# Antibody replacements against Psb28

The target is the Photosystem II reaction center Psb28 protein from Ochrophyta: MVIQIQLIEGKKETTIPLIKLTKSKNKQTGTATFVFIKPKTLMEKFSLKSITGVHLLWNNKKIVTNEVDLLFSEGQPFLVRALFIFKNPKEWFEFFSFMNAYSKETGFLISFHLINQEN

The starting antibody Fv, with heavy chain (HC) and light chain (LC) each numbered sequentially, is: VH: EVQLVESGGGVVQPGGSLRLSCAASGFTISDYLMHWVRQAPGKGLEWVSVISGDEDETYYADSVKGRFSISRDDSKNSLYLQMNSLRTEDTALYYCAKQEYGFDEYSGRFIWGIDVWGQGTTVTVSS VL: QSVLTQPPSASGTPGQRVTISCSGSSSNIGDNLINWYQQLPGTAPKLLIYSDDQRPSGVPDRFSGSKSGTSASLAISGLQSEDEADYYCAAQDSNLRDVFGGGTKLTVL

Every structure and outcome here is a computed prediction, unconfirmed by experiment.

## Step 1

With HC Tyr59Leu, HC Phe103Leu, LC Asp31Glu and LC Leu33Ala, is predicted binding stronger or weaker than at the start?

Result: Predicted binding is weaker. Three side chains shrink and one acid lengthens, but neither design docks reliably, so contacts offer no explanation. The starting design remains the running best.

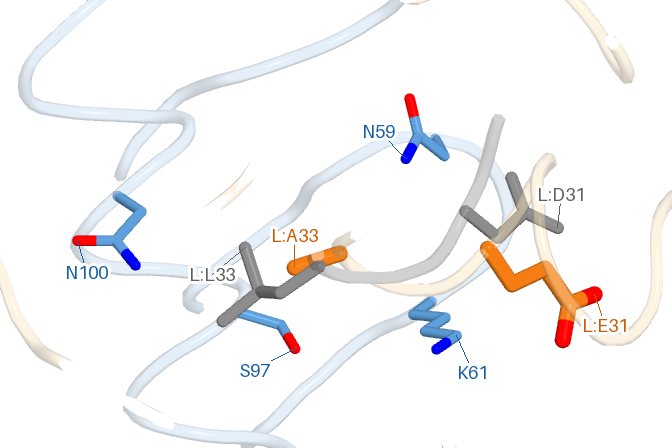
LC Asp31Glu and Leu33Ala with target Lys61, Ser97 and Asn100, showing old side chains in gray, new ones in orange and target residues in blue. The close-ups each come from a single predicted structure, whose polar contacts are dashed; only those that persist from model to model count as bonds in the text.

## Step 2

How does HC Phe110Leu, in CDR-H3, affect predicted binding strength?

Result: It is essentially unaffected. With no dependable placement before or after, this says little about the ring's value. Phe110 stays.

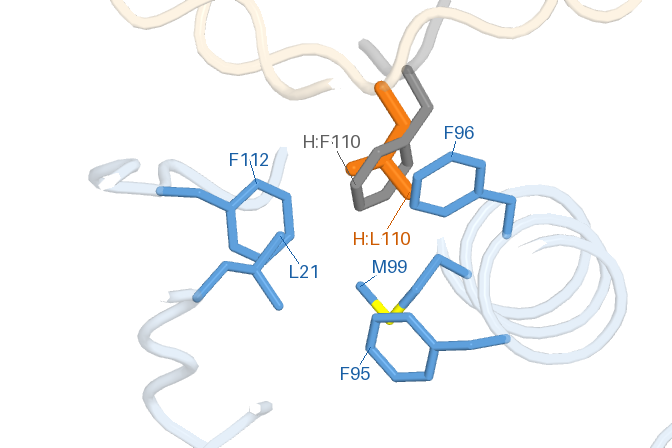
HC Phe110Leu with target Leu21, Phe96 and Met99.

## Step 3

Could HC Ser52Tyr, in CDR-H2, boost modelled affinity?

Result: Yes, modelled affinity rises greatly. The antibody now adopts a credible pose, with the tyrosine against target Pro89 and Lys90. Aromatic rings pair well with proline rings and lysine's hydrocarbon stem, so tyrosine probably supplies an anchor that little serine cannot. It enters the running best.

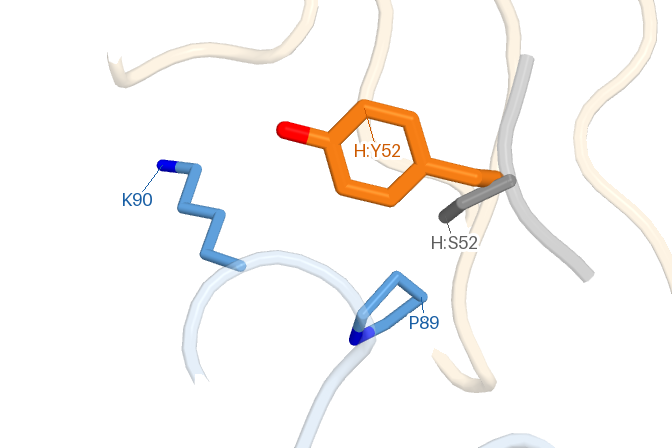
HC Ser52Tyr with target Pro89 and Lys90.

## Step 4

Is predicted binding worse or better with HC Glu105Asp, in CDR-H3?

Result: Neither; the prediction is about the same. Glutamate has no consistent partner, and the shorter aspartate only grazes target Asn116 and Gln117, suggesting a peripheral position. Glu105 stays.

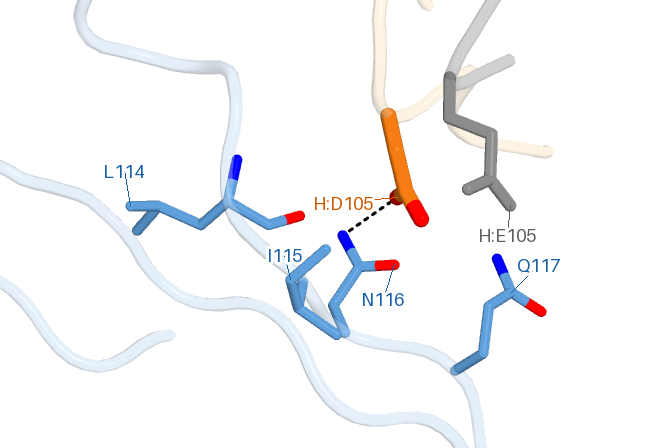
HC Glu105Asp with target Asn116 and Gln117.

## Step 5

Does HC Phe110Trp bring stronger computed binding than the running best?

Result: No, computed binding weakens. Phenylalanine nestles among target Leu21, Phe95, Phe96, Met99 and Ile110. Tryptophan keeps these contacts except Ile110, perhaps because its double ring is too large to seat equally well. Phe110 stays.

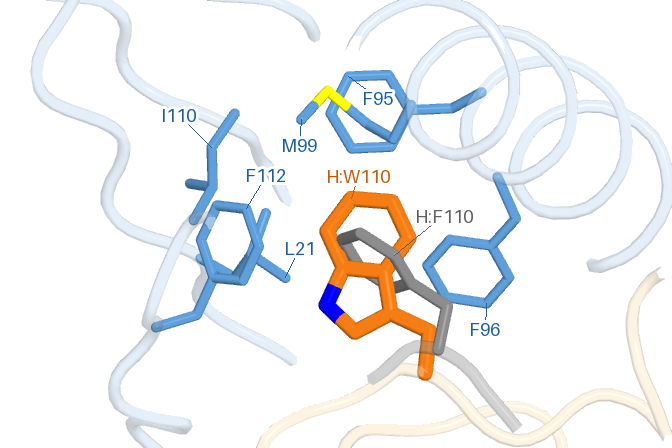
HC Phe110Trp with target Leu21, Phe95, Phe96, Met99 and Ile110.

## Step 6

Which word fits the predicted binding of LC Leu96Ile, in CDR-L3: stronger or weaker?

Result: Weaker, in the prediction. Leucine rests against target Pro89, Lys90 and Phe93. Isoleucine loses Pro89, and the salt bridge from HC Glu57 to target Lys90 also disappears. Branching nearer the backbone probably fits this surface less well, so leucine is kept.

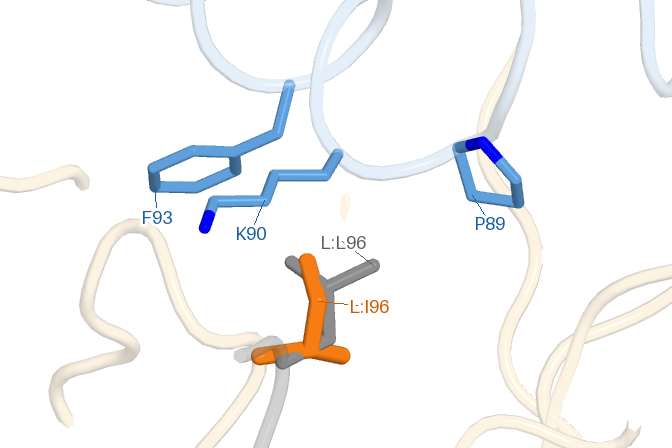
LC Leu96Ile with target Pro89, Lys90 and Phe93.

## Step 7

What impact do HC Asp31His, HC Tyr101Thr, LC Leu33Tyr and LC Gln92Met have on modelled binding?

Result: Modelled binding falls sharply, and the pose becomes unreliable. Beforehand, HC Asp31 and Tyr101 hydrogen-bond to the target's Lys27–Gln28 loop, while LC Leu33 and Gln92 meet target Phe93. With both regions altered, no single replacement can be blamed. None is kept.

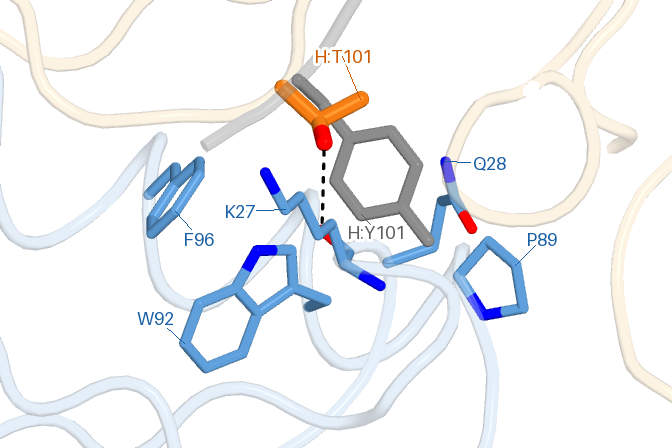
HC Tyr101Thr with target Lys27, Gln28, Trp92 and Phe96.

## Step 8

Could HC Gly53His, LC Asn32Lys, LC Leu33Ile and LC Asp53Glu raise predicted affinity?

Result: No, predicted affinity drops steeply, and no trustworthy pose remains. In the running best, HC Gly53 makes a backbone hydrogen bond to target Gln28, LC Asn32 hydrogen-bonds to target Lys61, and LC Asp53 forms a salt bridge with target Lys104. Crowding at the glycine or repulsion between lysines could contribute, but neither is isolated. All four are discarded.

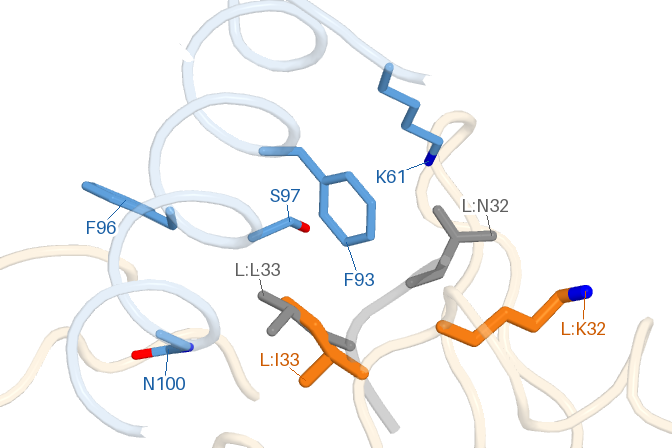
LC Leu33Ile and Asn32Lys with target Lys61, Phe93 and Ser97.

## Step 9

Is computed binding worse or better with HC Arg109Phe, in CDR-H3?

Result: Computed binding is better. Arginine only brushes target Leu109, whereas phenylalanine lies against target Asn100 and Lys104. HC Phe110 gains a backbone hydrogen bond to target Asn100, although LC Leu33 and Asp52 lose touch with that residue. A flat, uncharged ring plausibly suits a lysine-bearing surface better than another positive charge. Phe109 joins the running best.

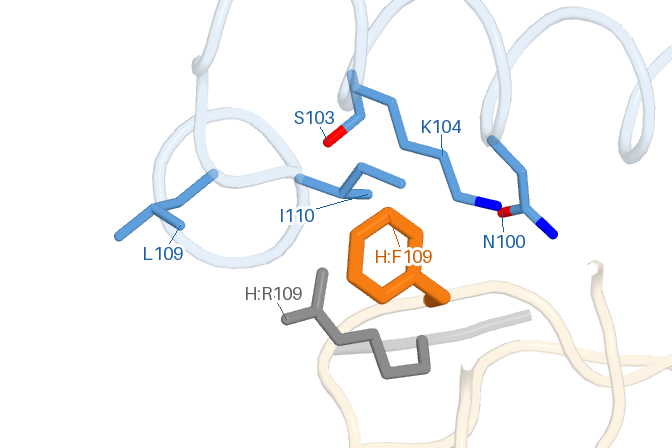
HC Arg109Phe with target Asn100, Lys104 and Leu109.

## Step 10

Does HC Phe110Ile strengthen predicted binding over the running best?

Result: No, predicted binding weakens. Isoleucine still meets target Phe96 and Met99, but loses Leu21, Ile110 and the backbone hydrogen bond to Asn100. Bonds from HC Asp31 and Gly53 to target Gln28 vanish too. Hydrophobicity apparently needs the ring's reach here, and Phe110 stays.

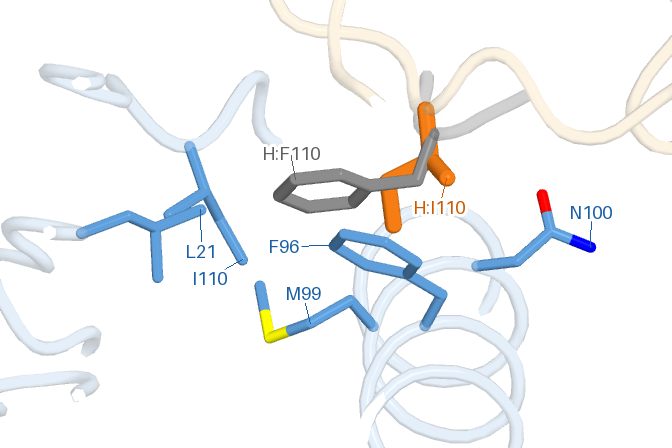
HC Phe110Ile with target Leu21, Phe96, Met99 and Ile110.

## Step 11

Is modelled binding stronger or weaker with HC Ser30Tyr, Asp54Met, Tyr101Leu and Phe109Gln?

Result: Modelled binding is weaker. HC position 30 keeps its backbone bond to target Gln28, but methionine loses aspartate's hydrogen bond to target Asn26. Leucine gives up tyrosine's hydrogen bonds and its packing on target Trp92 and Phe96, while glutamine finds no lasting partner. Any of these losses could matter, and the set is dropped.

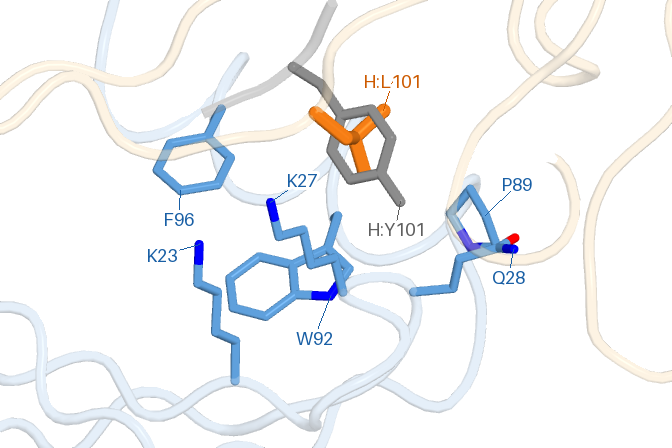
HC Tyr101Leu with target Lys27, Pro89, Trp92 and Phe96.

## Step 12

How does HC Tyr101Gly, in CDR-H3, affect predicted binding strength?

Result: It stays roughly level. Tyrosine hydrogen-bonds to target Lys23 and Lys27 and packs against Pro89, Trp92 and Phe96; glycine merely skims target Phe93 and Phe96. Neighbors may compensate: HC Asp31 gains a salt bridge to target Lys27, and HC Leu33 reaches target Gln28 and Phe93. A well-connected residue can therefore be dispensable, though Tyr101 stays in the running best.

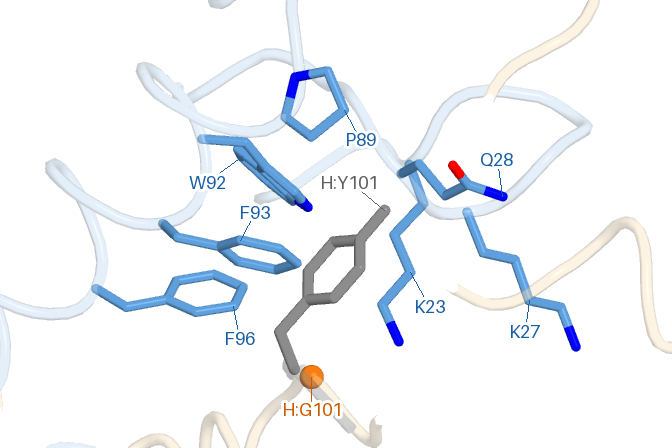
HC Tyr101Gly with target Lys27, Trp92, Phe93 and Phe96.

## Step 13

Could HC Phe103Met, HC Phe109Arg, HC Trp112Phe and LC Ser51Asn boost computed affinity?

Result: No, computed affinity falls heavily. Methionine trades target Ile110, Ser111 and Leu114 for target Phe112, and the restored arginine holds no stable contact. LC Asn51 loses serine's hydrogen bonds to target Asn100 and Lys104, while HC Phe112 still meets target Phe93 and Phe96. Reversing step 9 probably accounts for part of the decline. None is kept.

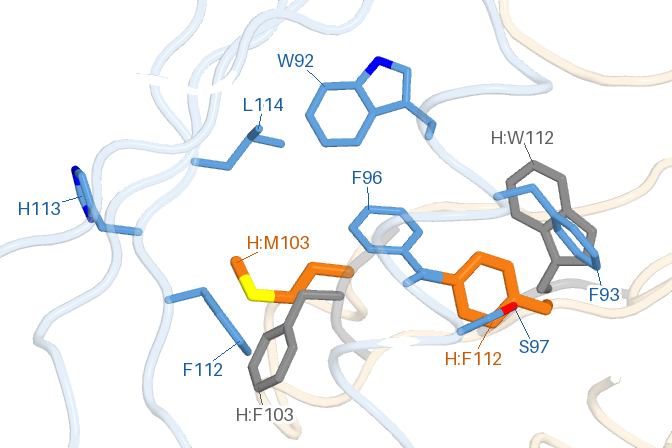
HC Trp112Phe and Phe103Met with target Phe93, Phe96, Phe112 and Leu114.

## Step 14

Is predicted binding worse or better with HC Phe110His?

Result: Predicted binding is much worse. Histidine leaves phenylalanine's cluster of contacts, retaining only a glancing one with target Phe96. The antibody shifts, and HC Asp31 and Gly53 lose their bonds to target Gln28. A smaller, polar ring seems poorly suited to this hydrophobic patch. Phe110 stays.

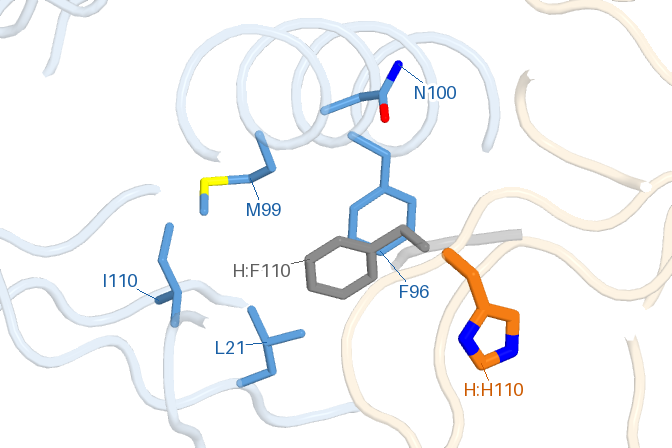
HC Phe110His with target Leu21, Phe96, Met99 and Ile110.

## Step 15

Do HC Tyr101Phe, HC Trp112Phe, LC Gln92Val and LC Asp93Gln give stronger modelled binding than the running best?

Result: No, modelled binding weakens. HC Phe101 keeps packing against target Trp92 and Phe96 but loses tyrosine's hydrogen bonds, and HC Phe112 loses target Phe96. LC Val92 settles against target Phe93, while LC position 93 remains without a steady partner. The HC Glu57 salt bridge to target Lys90 also breaks. Since glycine is tolerated at HC 101, the missing hydroxyl alone is an unconvincing explanation. The set is dropped.

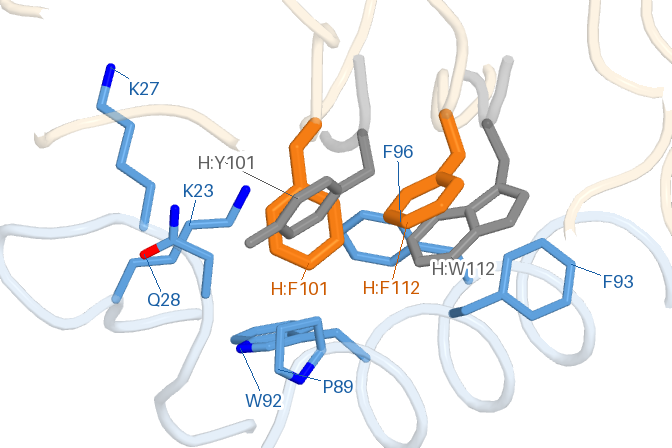
HC Tyr101Phe and Trp112Phe with target Lys27, Trp92, Phe93 and Phe96.

## Step 16

Which describes predicted binding with LC Asp31Ile, Leu33Ile, Gln54Leu and Gln92Tyr: stronger or weaker?

Result: Predicted binding is stronger. In CDR-L1, Ile31 makes a backbone hydrogen bond to target Lys61, which aspartate only brushes. LC position 33 moves its packing from target Ser97 to Phe93, a natural partner for isoleucine. LC Leu54 and Tyr92 touch the target only lightly, while HC Phe109 adds target Ser103. Credit belongs to the group, especially as LC Leu33Ile also appears in step 8. All four enter the running best.

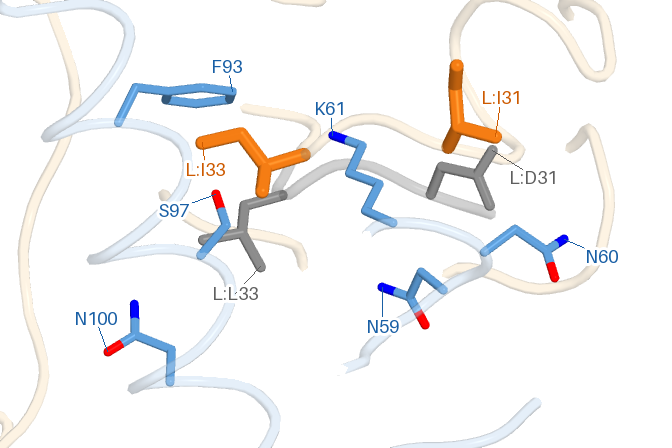
LC Leu33Ile and Asp31Ile with target Lys61, Phe93 and Ser97.

## What this target wants

The best design overall carries HC Ser52Tyr and Arg109Phe plus LC Asp31Ile, Leu33Ile, Gln54Leu and Gln92Tyr. Its predicted binding is far stronger than the start's, with moderate confidence in the interface.

Its sequence is: VH: EVQLVESGGGVVQPGGSLRLSCAASGFTISDYLMHWVRQAPGKGLEWVSVIYGDEDETYYADSVKGRFSISRDDSKNSLYLQMNSLRTEDTALYYCAKQEYGFDEYSGFFIWGIDVWGQGTTVTVSS VL: QSVLTQPPSASGTPGQRVTISCSGSSSNIGINIINWYQQLPGTAPKLLIYSDDLRPSGVPDRFSGSKSGTSASLAISGLQSEDEADYYCAAYDSNLRDVFGGGTKLTVL

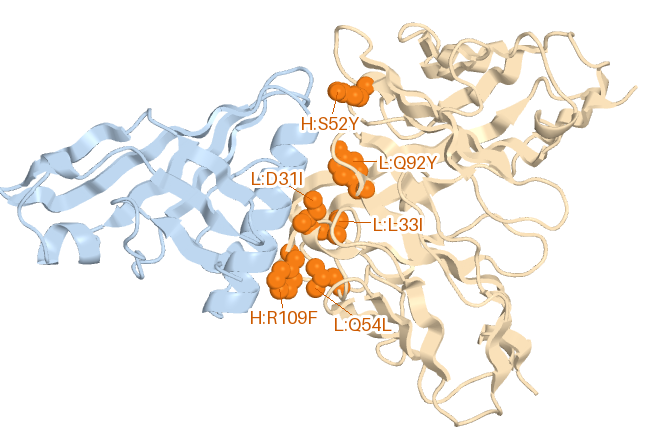
The final complex, with the target pale blue, the binder pale orange and side chains differing from the start as orange spheres.

The predictions favor aromatic and hydrophobic side chains along the target's helical surface. Single replacements support tyrosine at HC 52 against target Pro89, phenylalanine at HC 109 against target Asn100 and Lys104, and leucine at LC 96 beside target Lys90. They also support phenylalanine at HC 110 among target Leu21, Phe96, Met99 and Ile110. HC Phe103, HC Trp112 and LC Ile33 extend this packing, though none is tested alone.

Polar contacts surround that core: HC Ser30, Asp31 and Asp54 hydrogen-bond to the target's Asn26–Gln28 loop, LC Ser51 bonds to target Asn100, and LC Asp53 pairs with target Lys104. HC 101 tolerates glycine, and HC 105 accepts either acid.

The predictions argue against tryptophan, isoleucine and especially histidine at HC 110, arginine at HC 109, and isoleucine at LC 96. They also advise caution with combined replacements that disturb the packing and its polar rim together.